The target is the BRCT domain of DNA ligase from Azobacteroides pseudotrichonymphae genomovar. CFP2: FIDNKLAGKTFIISGIFRKYSRDKYKELIENNGGKNVSSLSAKTDFILSGVNMGPVKLIKAQRFGIKIISEDEFLKMIE

The starting binder is an antibody Fv: VH: EVQLVESGGGLVQPGGSLRLSCAASGFTFGDYYIHWVRQAPGKGLEWVAKIYPEYGLAYYADSVKGRFTISADTSKNTAYLQMNSLRAEDTAVYYCSRGLSKKNYQTLAYWGQGTLVTVSS VL: DIQMTQSPSSLSASVGDRVTITCRASQDIYDFLAWYQQKPGKAPKLLIYSASTLQSGVPSRFSGSRSGTDFTLTISSLQPEDFATYYCQQGVGDYSVTFGQGTKVEIK

This is the structural model for those sequences.
């Protein structure tokens, strides 16, 4: 088992990633106690953003108070 | 309730280093972005850096990138600004500030008293 | 890089006057705009966030509005304690924050 580093945190996975697949990132989130969700809402804590995430989605996320993090930032969160 | 207290300011020569501290109380320290904002004498406000303490996610203004490092110690409820390769234009009062809420983290609602950094030969 | 241009840089006014300060963004920042008041020797104090939302404890004579990339802080009836410097601040995106250069409101 992996530690609960993401306990109580919810993530949307969006975009194209360099290091791992979307399915692998979903697994990493869940194995660290986080939850992957499919839609933007005020209940979402983070967007794990790959490349090609457009500015419209970024602004919408910010209106909900969702923190936008890169692949490298996400991998640092679970180290 | 929410309190932020800066310390560590002083006089330093160009090229020198200084570490500022921001002691926080009255909230769950790891859950909120902590910002550093500076104000040169007689000038306006300039954002410097921010950190999300729980995960150490840090961001910097271009003017300080590569020279300053923001960090946090959640066991001490304290954020730090390590300032290296200091220049005269870094002379300012340095404030730490907390975002308005967990969700509105780019609005700076809580401020410390500031600490003066003077970079002079 | 988003620039925030305040106008005027300073103004003189009397108690009871209606005061208007304008802030213009160099690009669209939506409603991610805050207003701060700062008195000499003190830290800034948040007045308005999200362009028009009044912070708790701030008197209702303060208001904010937005038209496109133009933002306005209005003090409907200036009080003695309102003589200060005012800053706008954009926070669009997830990295940086930018302040306007400030507007000093002085007693006439």
């Amino acid at each position: 088992f992996i530690d609960n580093k993401l306990a109580g945190k919810t993530f949307i996975i969006s975009g194209i990633f360099r290091k791992y697949s979307r399915d692998k990132y979903k697994e990493l989130i869940e194995n660290n106690g986080g939850k992957n969700v499919s839609s933007l809402s005020a209940k979402t804590d983070f967007i794990l953003s790959g490349v090609n995430m457009g500015p419209v989605k970024l602004i919408k996320a910010q209106r909900f108070g969702i923190k936008i993090i890169s692949e490298d930032e996400f991998l640092k969160m679970i180290e | 309730e929410v309190q932020l207290v800066e310390s560590g300011g002083g006089l330093v020569q160009p090229g020198g280093s200084l570490r500022l501290s921001c002691a926080a109380s009255g909230f769950t320290f790891g859950d909120y972005y902590i910002h550093w904002v500076r104000q040169a004498p007689g000038k306006g406000l300039e954002w410097v850096a921010k950190i999300y303490p729980e995960y150490g996610l840090a961001y910097y203004a271009d003017s300080v990138k590569g020279r300053f490092t923001i960090s946090a110690d959640t066991s001490k409820n304290t954020a730090y600004l390590q300032m290296n390769s200091l220049r005269a234009e870094d002379t300012a009062v340095y404030y730490c500030s907390r975002g308005l809420s967990k969700k509105n983290y780019q609005t700076l609602a809580y401020w410390g008293q500031g600490t003066l950094v003077t970079v002079s030969s | 890089d988003i620039q925030m241009t305040q106008s005027p840089s300073s103004l003189s006014a009397s108690v009871g006057d209606r005061v208007t300060i304008t802030c213009r963004a160099s690009q669209d920042i939506y409603d991610f705009l805050a207003w701060y008041q700062q008195k000499p020797g003190k830290a800034p104090k948040l007045l308005i966030y999200s362009a028009s939302t009044l912070q708790s404890g701030v008197p209702s004579r303060f208001s904010g509005s937005r038209s496109g990339t133009d933002f306005t802080l209005t003090i409907s009836s200036l009080q003695p304690e309102d003589f200060a410097t005012y800053y706008c601040q954009q926070g669009v995106g997830d990295y940086s924050v930018t302040f306007g250069q400030g507007t000093k409101v002085e007693i006439k």

The site runs from a target helix bearing Leu58, Ile59, Gln62 and Arg63, across a strand with Lys67 and Ile68, to a patch around Lys9, Phe46, Glu73 and Met77. The light chain covers the helix, CDR-H3 lies by Gly65 and Lys67, and CDR-H2 covers the far patch. Below, antibody residues are marked heavy or light, and unmarked residues belong to the target. Numbering is sequential along each chain. All structures and binding effects here are computed estimates, with no experimental test behind them.

Round 1 makes the replacement light Y30F and comes out about level in the prediction. Either ring rests against Ile59, which suggests that the tyrosine hydroxyl contributes little. Light Asp94 also picks up a hydrogen bond to the Ile68 backbone, without evident benefit. The starting design remains the incumbent, the best so far and the base for the next replacement.

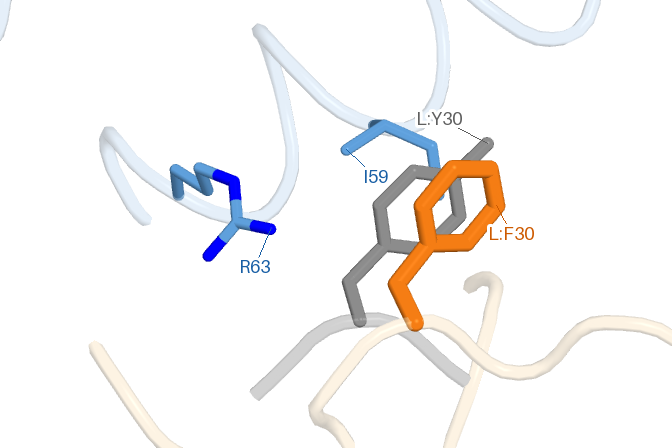
Light Y30F beside target Ile59 and Arg63, with the old side chain gray, the new one orange and target residues blue. Throughout, dashed lines are the polar contacts of just the one model drawn; the text goes by what most predictions agree on, which may be fewer bonds.

Round 2 combines heavy Q106A with light Y30K and is strongly disfavored by the calculation. In the incumbent, heavy Gln106 only grazes Gln62, while light Tyr30 lies on Ile59. The variant cannot be placed reliably, so its contacts are unknown. Lysine may be a poor neighbor for nonpolar Ile59 and positive Arg63, but neither replacement is tested alone.

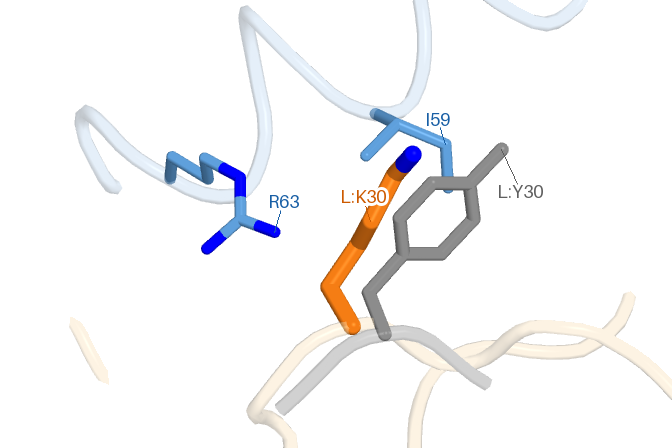
Light Y30K near target Ile59 and Arg63, with the variant overlaid on the earlier design's pose.

In round 3, heavy K103E with light D94V is predicted to weaken binding. The new side chains keep the old partners, Gly65 and Ile68 respectively, and heavy Tyr105 adds a contact with Gly65. Both replacements alter charge, which could matter, but the contacts do not explain the decline.

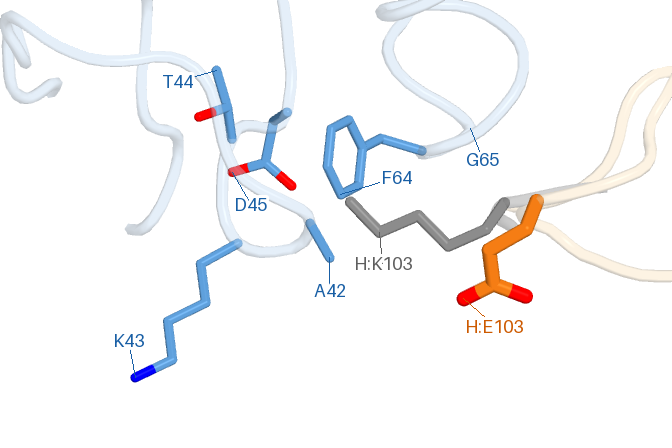
Heavy K103E with target Ala42 through Asp45, Phe64 and Gly65.

Round 4 tries light G93L, which comes out ahead in the prediction. The glycine offers only a backbone hydrogen bond to Gln62. Leucine keeps that bond and lays its side chain across Leu58 and Ile59, so the gain probably comes from burying this nonpolar stretch of helix. The variant becomes the incumbent.

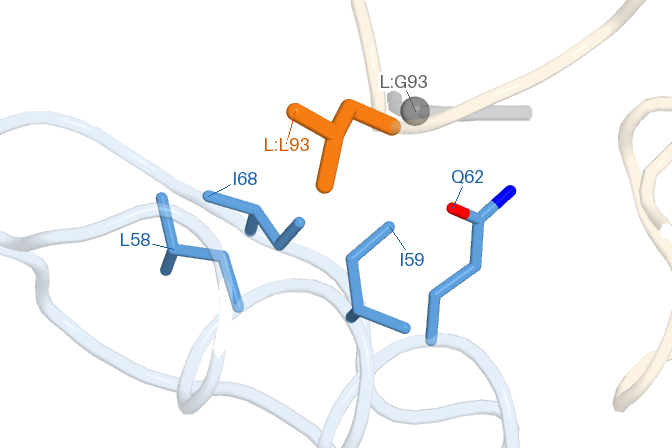
Light G93L with target Leu58, Ile59, Gln62 and Ile68.

Light V92T, in round 5, falls far behind the new incumbent in the prediction. The valine brushes Ile59 and Gln62, and the threonine brushes only Gln62. Next door, light Leu93 loses Ile59 and leans on Gln62. Threonine is about the size of valine but polar, so it may unsettle the loop that positions the leucine.

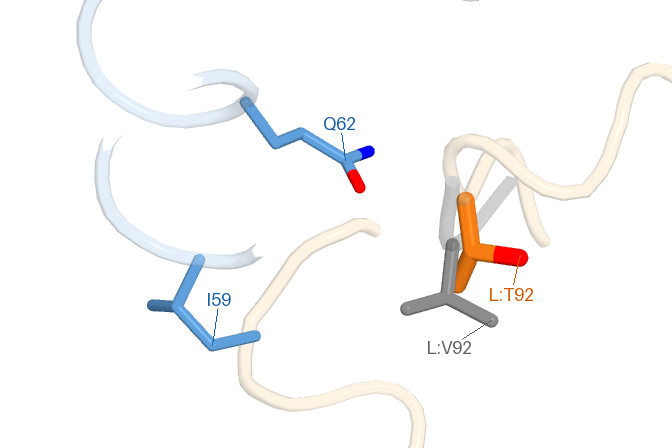
Light V92T beside target Ile59 and Gln62.

Round 6 pairs heavy Y105N with light Y30L, and the calculation heavily disfavors it. In the current incumbent, heavy Tyr105 sits against Gly65 and hydrogen-bonds to the Ile66 backbone, whereas the shorter asparagine just reaches Lys67. Light Leu30 still meets Ile59, but light Phe32 loses Ile59, light Leu93 loses Leu58, and heavy Tyr33 loses Lys67. New contacts from heavy Tyr52 to Phe46 and light Leu93 to Gln62 apparently do not compensate.

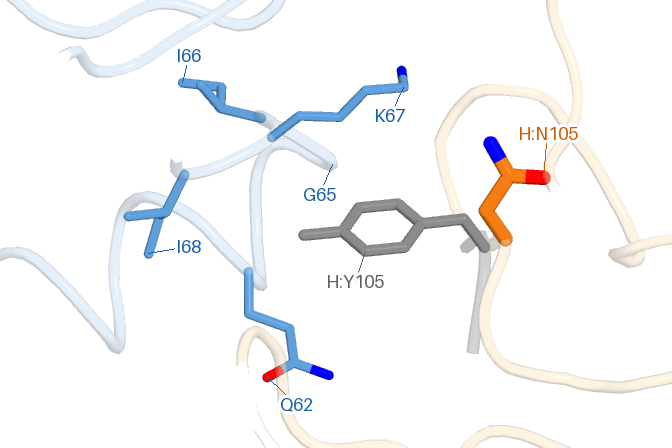
Heavy Y105N with target Gln62 and Gly65 through Ile68.

Round 7, heavy Y105F plus light Y30S, comes out behind in the prediction. Lacking the hydroxyl, heavy Phe105 makes no bond to Ile66 and rests on Lys67. Light Ser30 trades the Ile59 contact for a hydrogen bond to Arg63. Light Leu93 also shifts from Ile59 to Gln62, while light Asp94 gains Leu58. Uncovering Ile59 is a plausible cost, though the replacements cannot be separated.

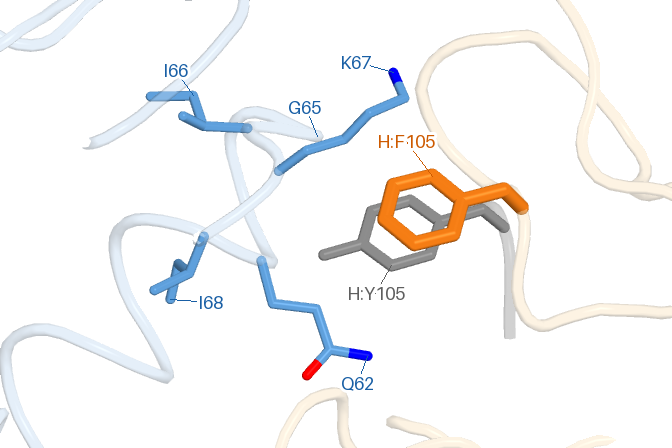
Heavy Y105F with target Gln62 and Gly65 through Ile68.

In round 8, light G91R is predicted to weaken binding greatly. The glycine's backbone hydrogen-bonds to Gln62, but the arginine hardly meets that residue, and the backbone bond from light Leu93 to Gln62 disappears too. A bulky side chain here probably keeps CDR-L3 from closing around the glutamine.

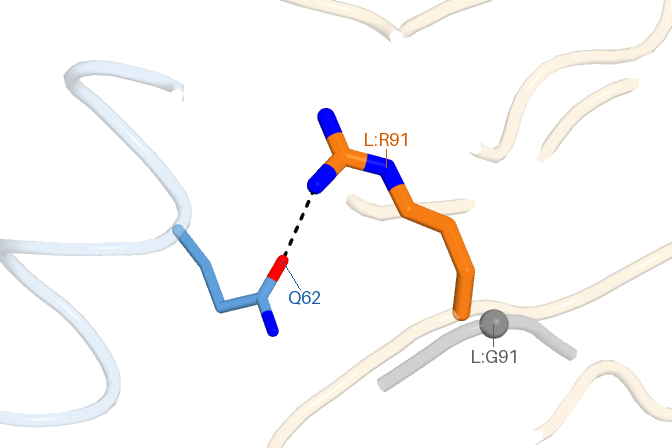
Light G91R beside target Gln62.

Round 9 tests heavy K103L, which the calculation strongly disfavors. Leucine keeps the lysine's contact with Gly65 and adds Phe64, so the contacts give no reason for the drop. Perhaps this position is exposed enough to prefer a flexible, charged side chain.

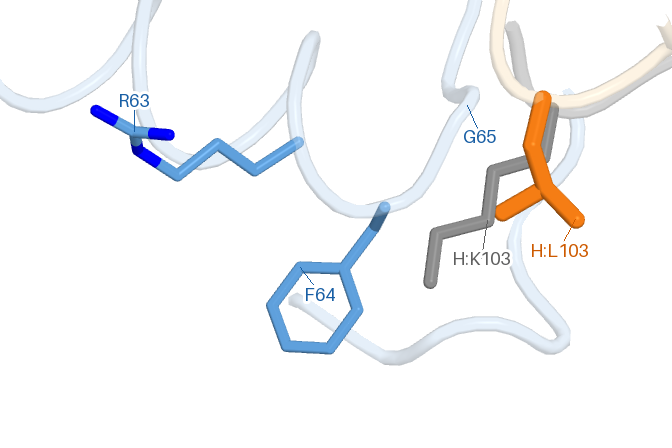
Heavy K103L with target Arg63, Phe64 and Gly65.

Heavy K103Y and heavy Y105N, together in round 10, land far behind in the prediction. Heavy Tyr103 touches Gly65 as the lysine does. Heavy Asn105 again gives up Gly65 and the Ile66 backbone bond for a glancing contact with Lys67. That loss may contribute, but the asparagine is not tried alone.

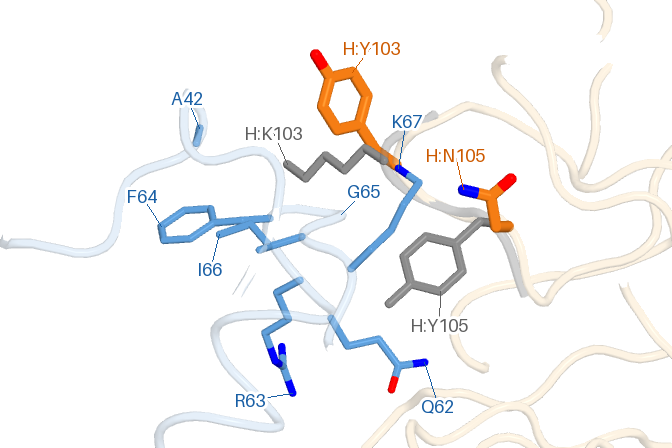
Heavy K103Y and heavy Y105N with target Ala42 and Gln62 through Lys67.

Round 11 takes light Y30L by itself and is predicted to weaken binding sharply. Leucine contacts Ile59 as the tyrosine does, yet light Phe32 loses Ile59, and light Leu93 leaves both Leu58 and Ile59 for Gln62. Since phenylalanine is tolerated in round 1, an aromatic ring here seems to support the whole nonpolar cluster. This replacement could also account for much of round 6.

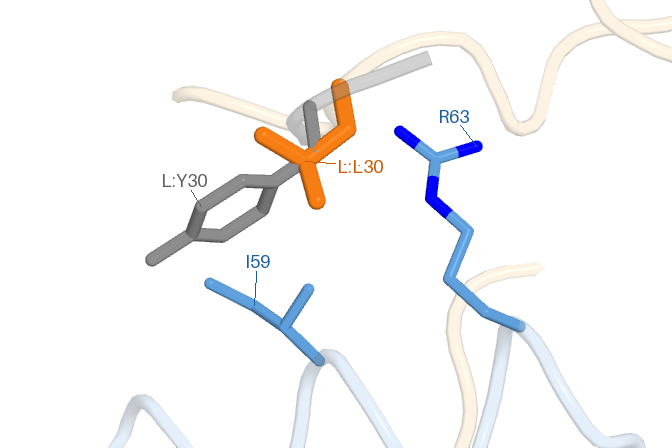
Light Y30L beside target Ile59 and Arg63.

Round 12 combines heavy Y59R with heavy Y105H and is predicted to strengthen binding. Heavy Tyr59 touches and hydrogen-bonds to Glu73, while arginine forms a salt bridge with it and is long enough to hydrogen-bond to the Ile68 backbone as well. Heavy His105 lies against Lys67, giving up the tyrosine's contacts with Gly65 and Ile66. The charge pairing is an appealing explanation, but the credit belongs to the pair. Both join light G93L in the incumbent.

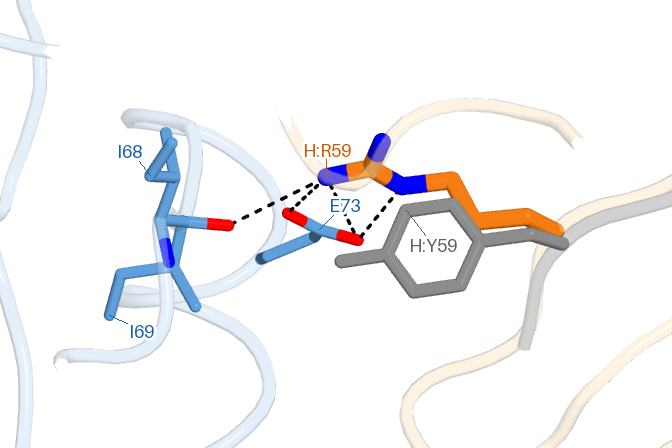
Heavy Y59R with target Ile68, Ile69 and Glu73.

Light D94K, in round 13, is disfavored by the calculation. The incumbent's aspartate rests on Ile68 and hydrogen-bonds to its backbone. Lysine contacts Leu58 instead, and light Leu93 moves off Leu58 and Ile59 onto Gln62. The longer side chain appears both to forfeit the bond and to crowd its neighbor.

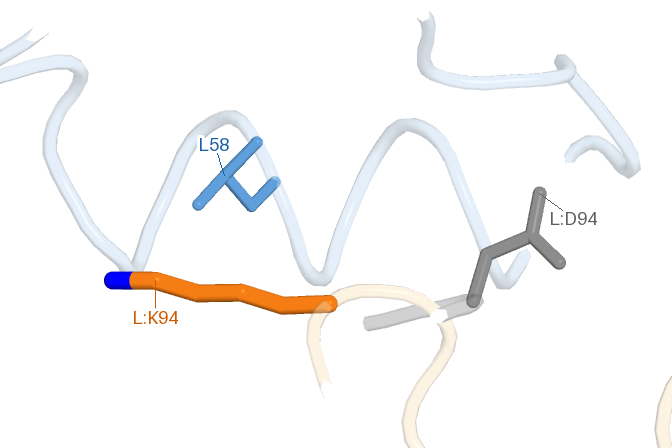
Light D94K near target Leu58, with the old binder overlaid on the new pose.

Round 14 makes the replacement light L93D and comes out far behind in the prediction. Aspartate loses the leucine's hold on Leu58 and Ile59 and its backbone bond to Gln62, which it now only skims. Light Val92 forms a backbone bond to Gln62 instead, but light Phe32 loses Ile59. As round 4 suggests, this surface seems to suit a nonpolar side chain, and a carboxylate is costly to bury.

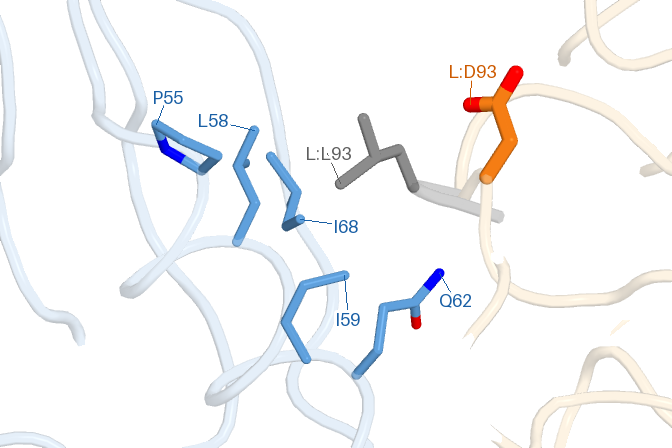
Light L93D with target Pro55, Leu58, Ile59, Gln62 and Ile68.

In round 15, light Y30I with light F32L is strongly disfavored by the calculation. Light Ile30 retains the contact with Ile59, but where light Phe32 spans Ile59, Gln62 and Arg63, leucine reaches only Gln62. Light Leu93 loses Ile59 too. Heavy Lys103 gains hydrogen bonds to the Ala42 and Thr44 backbones, which seemingly cannot offset the thinner cover on the helix.

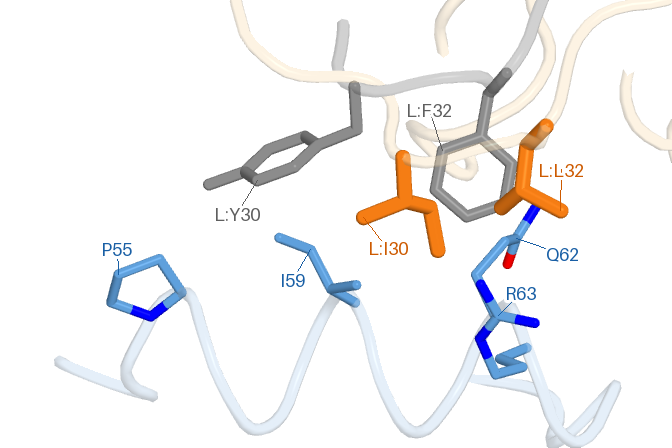
Light F32L and light Y30I with target Pro55, Ile59, Gln62 and Arg63.

The best design overall is the round 12 incumbent, carrying light G93L, heavy Y59R and heavy Y105H. It comes out far ahead of the start in the prediction, with a confidently modeled interface: VH: EVQLVESGGGLVQPGGSLRLSCAASGFTFGDYYIHWVRQAPGKGLEWVAKIYPEYGLARYADSVKGRFTISADTSKNTAYLQMNSLRAEDTAVYYCSRGLSKKNHQTLAYWGQGTLVTVSS VL: DIQMTQSPSSLSASVGDRVTITCRASQDIYDFLAWYQQKPGKAPKLLIYSASTLQSGVPSRFSGSRSGTDFTLTISSLQPEDFATYYCQQGVLDYSVTFGQGTKVEIK

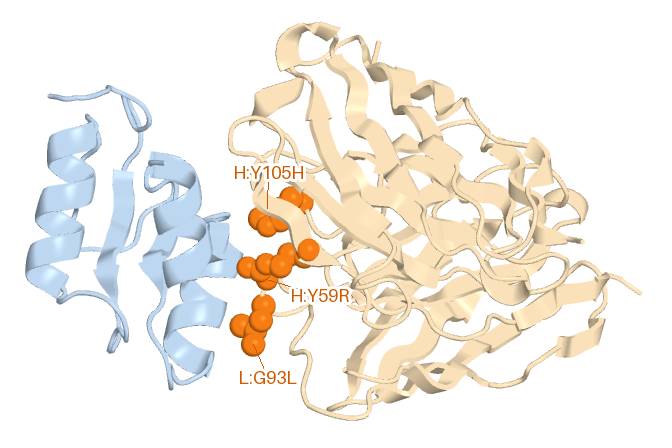
The final complex, with the target pale blue, the binder pale orange and side chains that differ from the start as orange spheres.

Against this target, the predictions favor a nonpolar cover over Leu58 and Ile59, built from light Leu93, an aromatic ring at light 30 and probably light Phe32, with light Val92 in support. They also favor glycine at light 91, where the CDR-L3 backbone bonds to Gln62, and aspartate at light 94 beside Ile68. On the heavy chain, they prefer lysine at 103 and the combination of heavy Arg59 facing Glu73 with heavy His105 on Lys67.

The rest of the modeled interface is never varied, so its preferences are untested. Heavy Tyr33 and heavy Tyr52 rest on Lys67, heavy Tyr55 sits among Leu6, Lys9, Phe46 and Met77, and heavy Leu57 meets Glu73 and Met77. Salt bridges join heavy Glu54 to Lys9 and light Asp31 to Arg63.

The calculations argue against an aliphatic side chain at light 30, arginine at light 91, threonine at light 92, an acid at light 93, lysine at light 94 and leucine at heavy 103. Check the neighbors of any replacement too: every variant here that pulls light Leu93 off Leu58 or Ile59 is predicted to bind more weakly, even when it gains contacts elsewhere.